Researcher: A phenylalanine sits in a loop of the target, a CHRD domain-containing protein from Maribacter, facing the third helix of a 72-residue minibinder.

The target sequence is: MKISLRNIFIILLGVGLFSCEQDRLEPELEAAEGGGTLTSYMAYTISSVDVDSDVYGRVVFWNEPTLSQTFIQVSLYNTPDSEMLPVSILNGAIGDESSVSFSTYDVDGSTGELGESKFYVVTDDSFYDSLMTLDAHINIYDSTGTILAAGDIGSNADPVESN

The starting binder is: QESSEEVISKFLYYLAKFIESRGNPELYEKYYEKAAKYVTKGIKEDTENAEIYQDMLSYLVKVKFQFEAEQQ

Predicted complex (target, then binder):
């Protein structure tokens, strides 16, 4: 069977386009857009909990020293369209019996809050400094209360780099 | 004891001043801090209305960071 030059040319164009799109999406959707001029943060991964769910992303805790406040930004990929996704911070690690410490903003499933900054503000002036020792995790729920994704935070995970 | 109407009115005033102060870094940060302080006080002292104040504070933060993203 003969491989035509036209088919090779189409494959090369496809690879080039994918490379361009991949480079543009990752850097522009990360912490730099979310944090404005803030430079101190702790970020943690959020991973899917269901084999049929591909929901994943990141939570970023931004330190706002001027206000002595913490800004929580949740960014999610592969979210179910047309749903608002509740988000809660729970005591203990994933898998431990846990209680809800507090809830943040619901994530708009149509956007995953990607590309547009949305923050929940923690006004407790000690929250950021205590974060590295906080025994907690974050859960992402669908509209029925089923957990779609989760991530250990604080003392239960090493922070990740925003880029 | 400030009423919820007083907190909301002060926030809206300083939010407007904050938006108007784009291009003046001293006033920009000053009005940001003032707007944030009124709703932060509301969150802590008027728990019945804390959800409304959280929404206002979150909006202020969103606007600030949108402005800063536009300048880069």
């Amino acid at each position: 069977m003969k491989i035509s030059l036209r088919n090779i040319f189409i494959i090369l164009l496809g690879v080039g386009l994918f490379s361009c799109e991949q480079d543009r999406l990752e850097p522009e959707l990360e912490a730099a857009e979310g944090g404005g001029t803030l430079t101190s943060y702790m970020a943690y991964t959020i991973s899917s909990v269901d084999v049929d769910s591909d929901v994943y992303g990141r939570v970023v805790f931004w330190n706002e020293p001027t206000l002595s406040q913490t800004f929580i930004q949740v960014s999610l990929y592969n979210t179910p369209d047309s749903e608002m996704l509740p988000v809660s911070i729970l005591n203990g690690a994933i898998g431990d019996e846990s209680s809800v410490s507090f809830s943040t903003y619901d994530v708009d499933g149509s956007t995953g809050e990607l590309g547009e900054s949305k923050f929940y503000v923690v006004t407790d002036d000690s929250f950021y400094d205590s974060l590295m020792t906080l025994d907690a995790h974050i859960n992402i729920y669908d509209s029925t209360g089923t957990i779609l994704a989760a991530g250990d935070i604080g003392s239960n995970a090493d922070p990740v780099e925003s880029n | 004891q400030e009423s919820s109407e007083e907190v909301i009115s002060k926030f809206l005033y300083y939010l407007a001043k904050f938006i108007e102060s784009r291009g003046n870094p001293e006033l920009y940060e000053k009005y940001y801090e003032k707007a944030a302080k009124y709703v932060t006080k509301g969150i802590k002292e008027d728990t019945e209305n804390a959800e409304i104040y959280q929404d206002m504070l979150s909006y202020l933060v969103k606007v600030k960071f949108q402005f800063e993203a536009e300048q880069q």

How do they meet?

Modeller: That phenylalanine is target F119. Binder helix 3 runs past it, touching target strand residues F71, Y120 and V121 and the loop from G35 to L38. Helix 2 meets target E64, T66, L67, Q69 and T123. Every structure and effect here is computed, not measured, and rests on a model's assessment of the interface. Each design carries mutations in the binder and is compared with the incumbent, the best design so far.

Researcher: True or false: L57→E strengthens predicted binding.

Modeller: False; predicted binding gets much weaker. The leucine, in helix 3, rests against target V121, and with glutamate the model cannot place the binder reliably. Burying a charge against a hydrocarbon side chain is probably too costly. The starting design remains the incumbent.

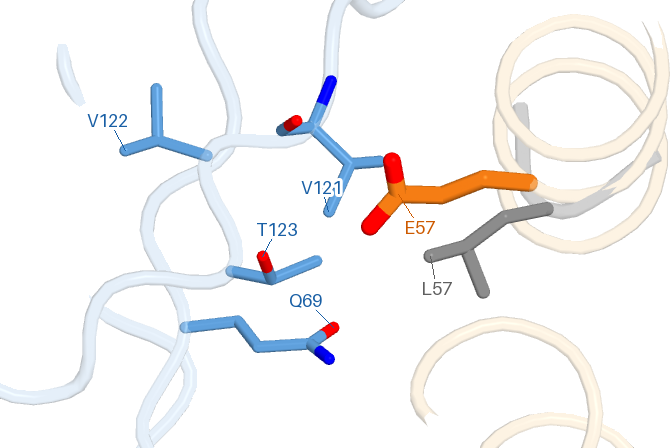
L57→E near target Q69, V121 and T123, with the old side chain gray, the new one orange and target residues blue. In every panel, a dashed line is a polar contact in that particular model; a bond that most other predictions lack is treated as absent in the text.

Researcher: What is the predicted consequence of L12→E, K44→E and M56→E together?

Modeller: Improvement. Binder positions 12 and 56, in helices 1 and 3, previously without lasting contacts, both form salt bridges to target R24 as the binder repositions. In helix 2, E44 keeps the lysine's contact with target T123 and adds a hydrogen bond. Carboxylates suit both arginine and a threonine hydroxyl, but no single mutation can be credited. All three enter the incumbent.

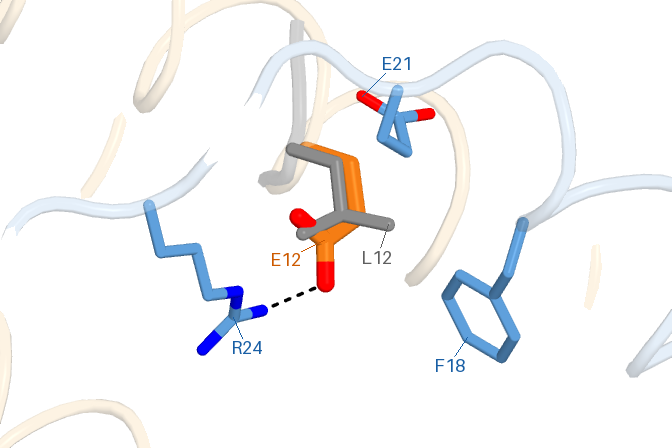
L12→E with target F18, E21 and R24.

Researcher: True or false: E5→L is predicted to weaken the binder.

Modeller: False; predicted binding barely shifts. The glutamate in helix 1 has no regular partner, and leucine only grazes target I8, presumably burying too little surface to matter. The incumbent keeps E5.

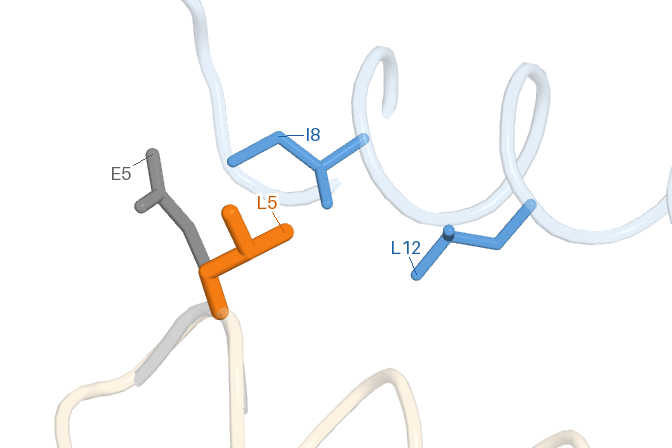
E5→L with target I8 and L12.

Researcher: Does E33→Y reduce predicted binding?

Modeller: No, predicted binding holds. This helix 2 position trades contact with target T66 for target L67, while binder Y32 also loses T66. Ring against leucine is a reasonable pairing, but the gain and losses may cancel. E33 stays.

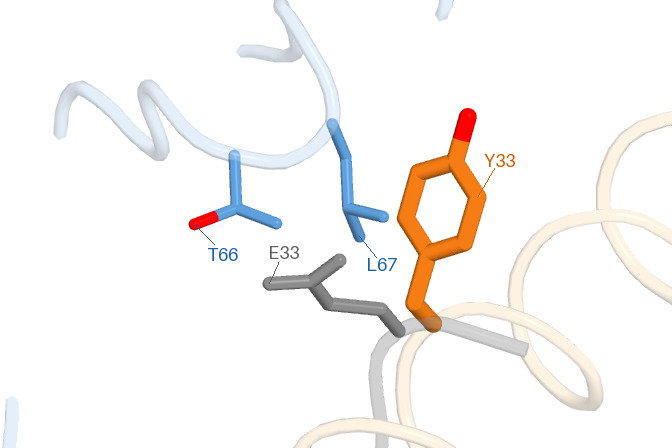
E33→Y with target T66 and L67.

Researcher: Is E44→F enhancing, neutral or detrimental for predicted affinity?

Modeller: Strongly detrimental, with no dependable model of the complex. Glutamate lies against target T123 and hydrogen-bonds to it, a bond phenylalanine cannot make. The starting lysine manages without that bond, so a bulky, nonpolar ring may be the larger problem. E44 is retained.

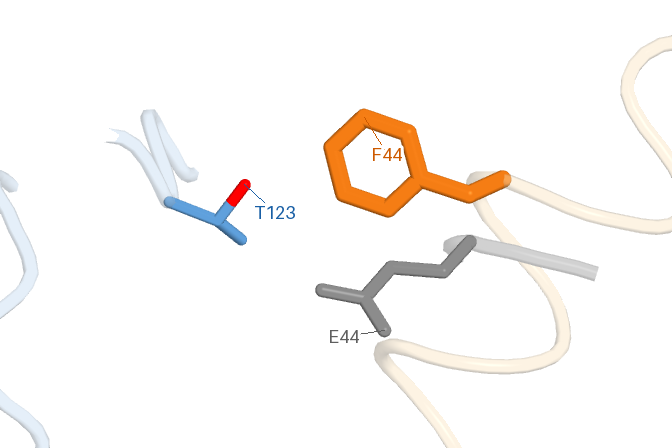
E44→F with target T123.

Researcher: True or false: combining E29→Y, E44→S and F65→L strengthens predicted binding.

Modeller: False; it falls sharply in the prediction. Y29 only brushes target T37, and S44 lets go of target T123. In helix 3, F65 covers target A32, G35, G36, L38 and F119, whereas leucine reaches just G35 and L38. Two shortened side chains may cost more than new bonds from binder K64 and E68 to target T37 repay. None is kept.

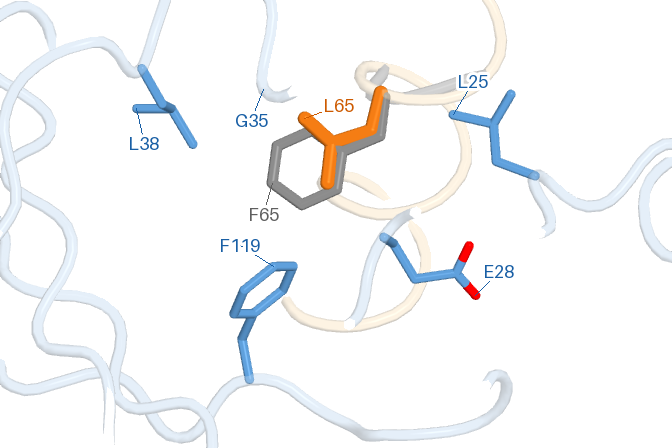
F65→L with target G35, L38 and F119.

Researcher: What is the predicted consequence of E12→Y?

Modeller: None. The binder moves, both its E12 and E56 salt bridges to target R24 disappear, and tyrosine finds no lasting partner. Its contacts with target L25 go too. That suggests those bridges contribute little, though the incumbent keeps E12.

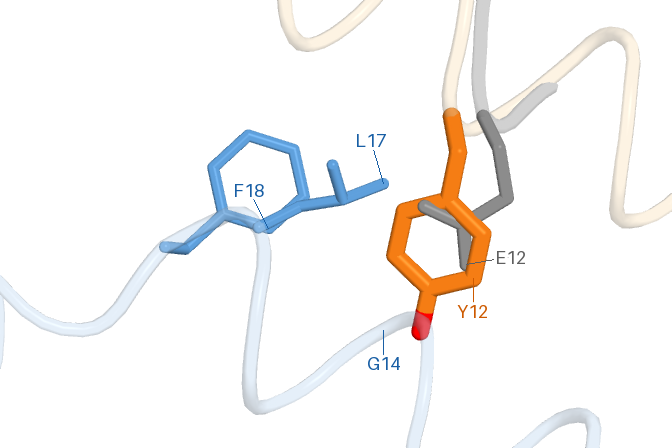
E12→Y with target G14, L17 and F18.

Researcher: True or false: F65→E makes a weaker binder in the prediction.

Modeller: True, it is predicted to be far weaker, and no convincing arrangement emerges. The ring lies against target glycines, A32, L38 and F119, a surface with no positive charge. Glutamate would probably shed water there with little in return. The mutation is dropped.

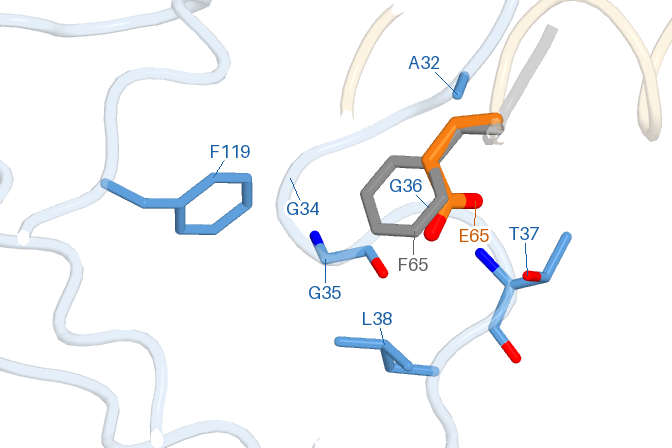
F65→E with target A32, G35, G36, L38 and F119.

Researcher: Does F65→M reduce predicted binding?

Modeller: No, it increases predicted binding. Methionine keeps target L38 and F119 but gives up the alanine and glycines. As the binder resettles, its V61 reaches target L38, its K62 hydrogen-bonds to the backbone of target S117, and its E68 meets target G36. A flexible, unbranched hydrophobic chain may let helix 3 seat better. M65 joins the incumbent.

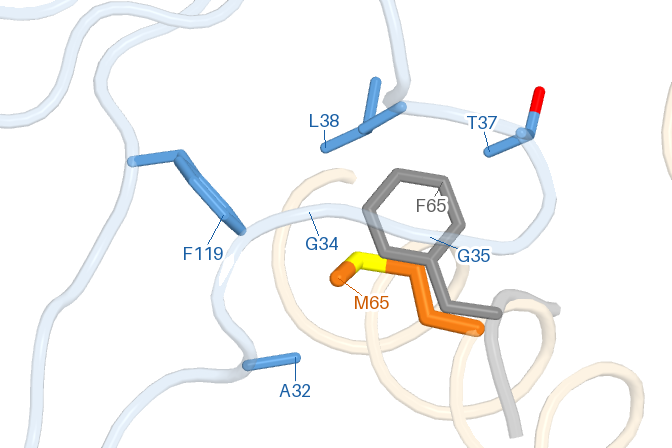
F65→M with target G35, T37, L38 and F119.

Researcher: How would you classify E33→P, I43→A and E70→N together for predicted affinity?

Modeller: Severely detrimental. Proline still touches target T66, but alanine loses the isoleucine's contact with target T123, and position 70 stays out of contact. Binder Y32 loses its hydrogen bond to target E64 and its contacts with target T66 and L67. Proline may distort helix 2, although its effect cannot be separated from the others. The incumbent stands.

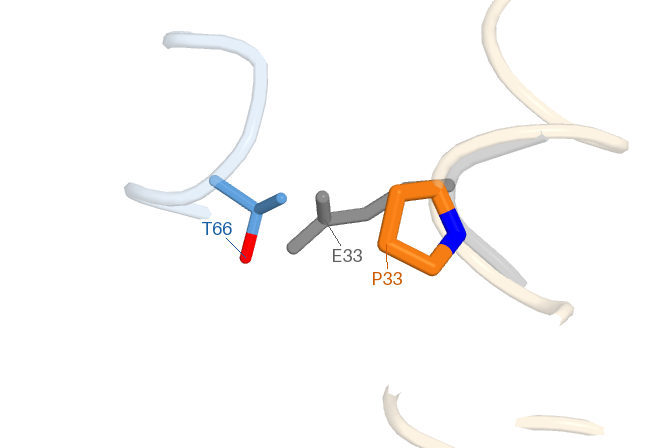
E33→P with target T66.

Researcher: True or false: A50→K strengthens predicted binding.

Modeller: False; predicted binding is essentially unchanged. Alanine in helix 3 has no partner, while lysine reaches out to hydrogen-bond with target Y120. A bond at the rim competes with water, which may explain the lack of benefit. A50 remains.

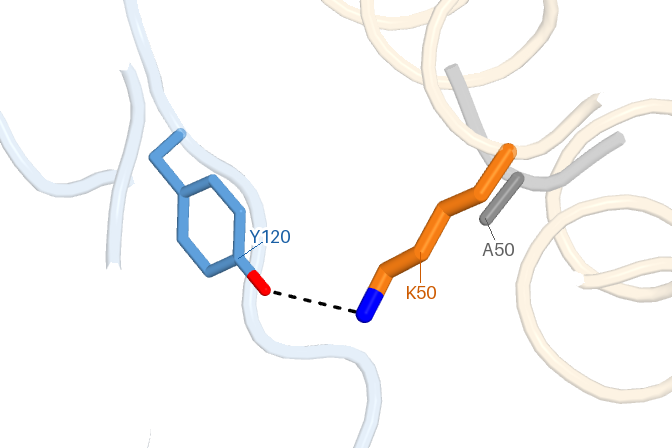
A50→K with target Y120.

Researcher: Give me a verdict on the predicted consequence of K62→S.

Modeller: Decline, and a steep one. Lysine lies along target S117 and F119 and bonds to the S117 backbone, whereas serine scarcely reaches either. Binder V61 also swaps target L38 for F119. The lysine's length appears to supply both a nonpolar flank and a polar anchor, and it stays.

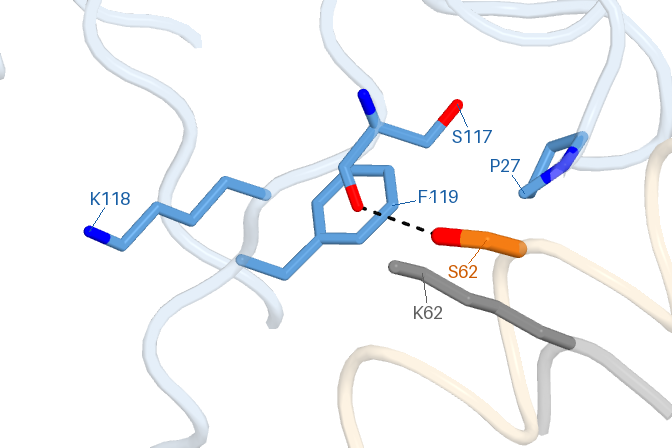
K62→S with target S117, K118 and F119.

Researcher: True or false: S58→V weakens predicted binding.

Modeller: False, the binder is predicted to become stronger. Both residues touch target F119 from helix 3, but valine offers the ring a nonpolar surface, probably a better match than a hydroxyl. With a change in seating, binder K64 and M65 gain target T37, while M65 leaves F119. V58 is carried forward.

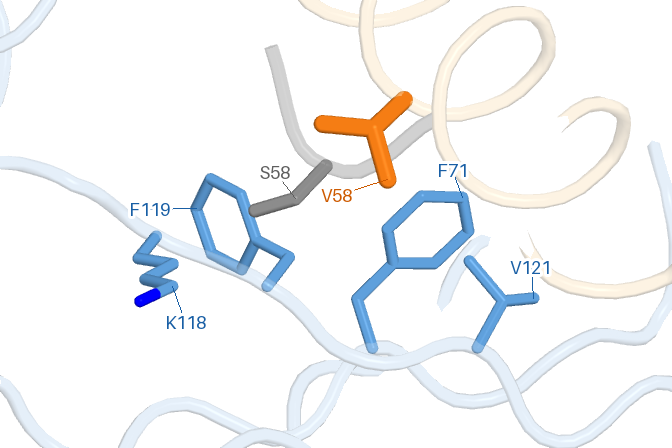
S58→V with target F71, F119 and V121.

Researcher: Does the combination of E51→M, Q54→D and E70→L reduce predicted binding?

Modeller: Yes, it reduces predicted binding greatly. M51 gains target Y105, and position 70 still touches nothing. D54 keeps the glutamine's hydrogen bond to the target V121 backbone but exchanges target Y120 for Y105. Binder K62 loses its S117 bond and F119 contact, and binder K64 leaves T37. The new contacts may draw helix 3 away from better ones. All three are discarded.

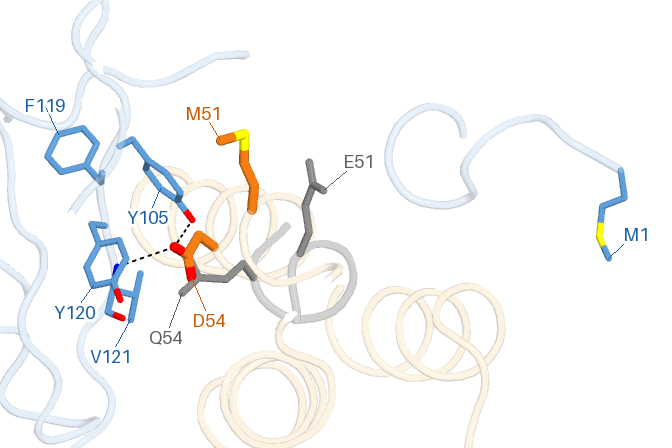
Q54→D and E51→M with target Y105, Y120 and V121.

Researcher: Are I43→Y, Q66→N and E68→A together enhancing, neutral or detrimental for predicted affinity?

Modeller: Highly detrimental. Tyrosine keeps the contact with target T123, and N66 picks up target P27 and E28. E68 hydrogen-bonds to both the backbone and side chain of target T37, while alanine merely skims target G35. Losing those bonds is a plausible cause, though it is not isolated. The incumbent is unchanged.

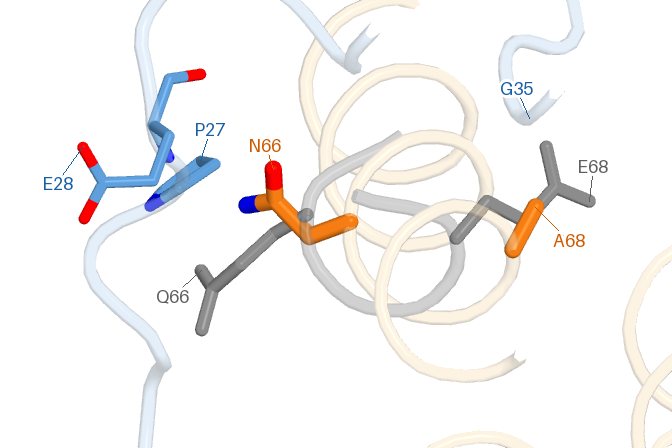
Q66→N and E68→A with target P27, E28 and G35.

Researcher: True or false: V58→L, F67→Y and E68→D together strengthen predicted binding.

Modeller: False; predicted binding gets far weaker. Leucine still meets target F119, and binder position 67 remains out of contact. Aspartate touches target G36 but makes neither T37 bond, while binder K62 and K64 lose target F119 and T37 respectively. Aspartate may be too short, leucine too large, or both. None is adopted.

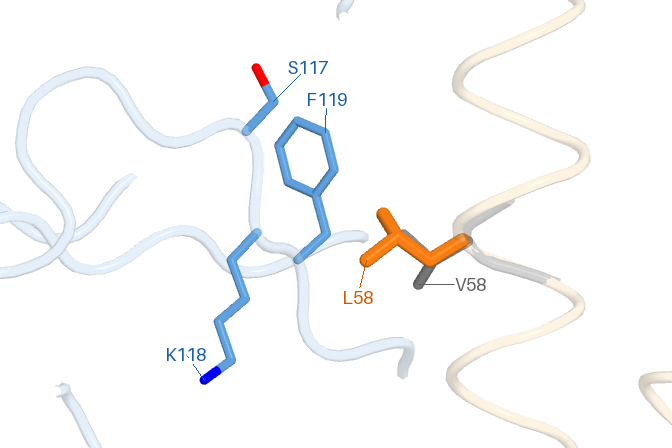
V58→L with target S117, K118 and F119.

Researcher: And a verdict on the predicted consequence of M65→E?

Modeller: Decline, by a wide margin. Glutamate touches target T37 and L38 as methionine does, and even hydrogen-bonds to their backbone. As with F65→E, burying a charge seems to cost too much, even with those bonds. M65 stays.

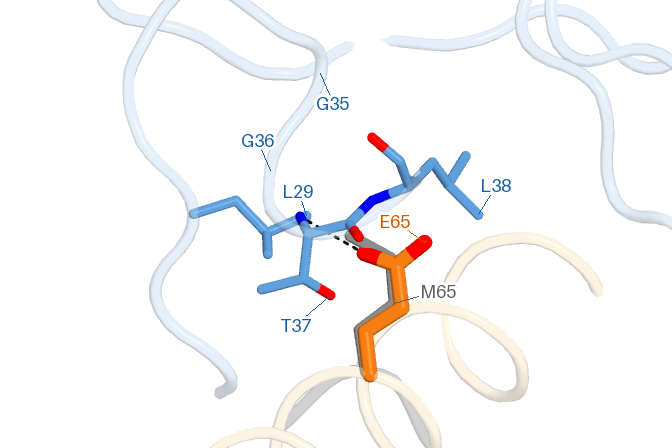
M65→E with target G36, T37 and L38.

Researcher: True or false: Q66→A is expected to make a weaker binder.

Modeller: False; expected binding hardly moves. Glutamine has no persistent contact to lose, and alanine adds only a methyl group against target P27, likely too little to register. The incumbent keeps Q66.

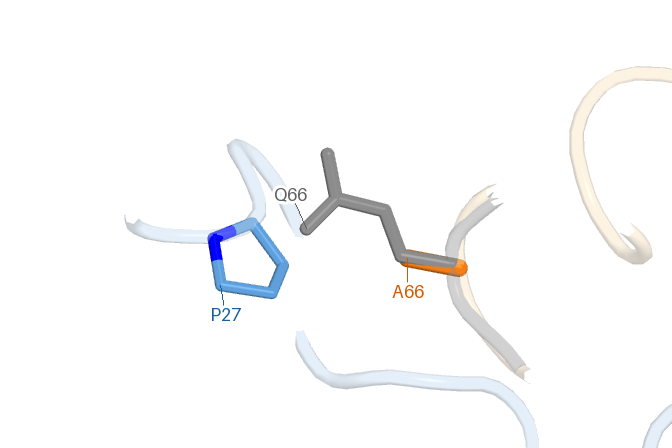
Q66→A with target P27.

Researcher: Do E12→T, E44→L and Q54→S together reduce predicted binding?

Modeller: Yes, predicted binding drops heavily. Binder E12 has no stable partner in this incumbent; threonine meets target L12 and L13, and binder I8 gains nearby hydrophobic contacts. However, L44 loses the bond to target T123, and S54 loses target Y120 and the V121 backbone bond. Binder K62 also leaves target S117. Helix 1 contacts apparently cannot offset losses at the main site, and the mutations are dropped.

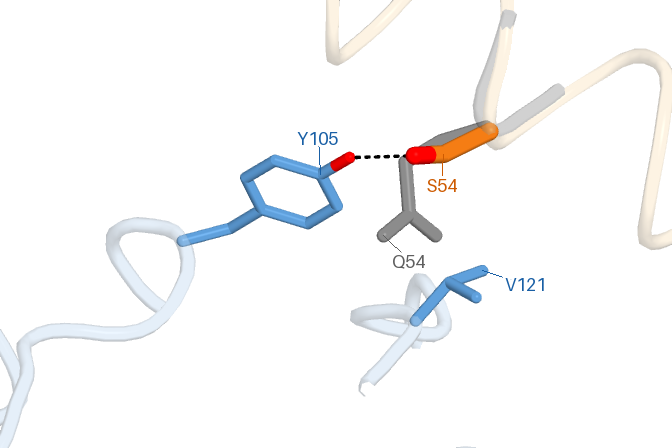
Q54→S with target Y105 and V121.

Researcher: Which design is best overall?

Modeller: The incumbent carrying L12→E, K44→E, M56→E, S58→V and F65→M. Its interface is modelled with confidence, and its predicted binding is far better than the starting design's.

Its sequence is: QESSEEVISKFEYYLAKFIESRGNPELYEKYYEKAAKYVTKGIEEDTENAEIYQDELVYLVKVKMQFEAEQQ

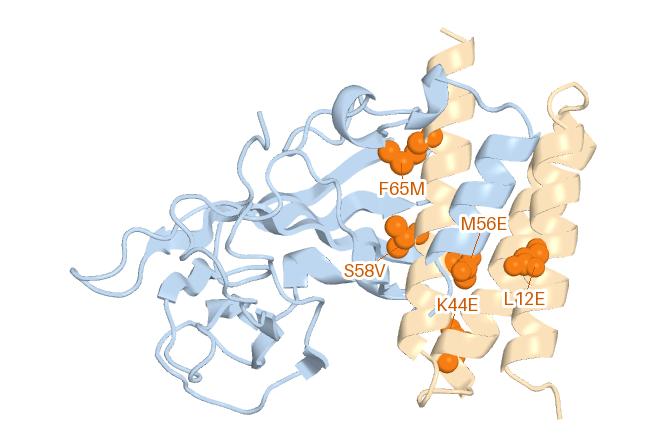
The final complex, with the target pale blue, the binder pale orange and side chains that differ from the start as orange spheres.

Researcher: What does this target want from a binder?

Modeller: The predictions favor a hydrophobic stripe along binder helix 3: L57 against target V121, a compact V58 against F119, V61 against L38 and F71, and a flexible M65 against T37 and L38. Around it, they favor polar side chains long enough to reach their partners: binder K62 to the target S117 backbone, Q54 to the V121 backbone and E68 to T37. The case for Q54 and E68 rests on designs with several mutations.

On helix 2, the favored design has binder Y32 and T40 hydrogen-bonding to target E64 and Q69, with I43 and E44 against target T123. Extra contacts at the rim bring little predicted gain. The predictions argue against glutamate at binder positions 57 and 65, phenylalanine at 44 and serine at 62, and, less certainly, against proline in helix 2 or shortening 54 and 68.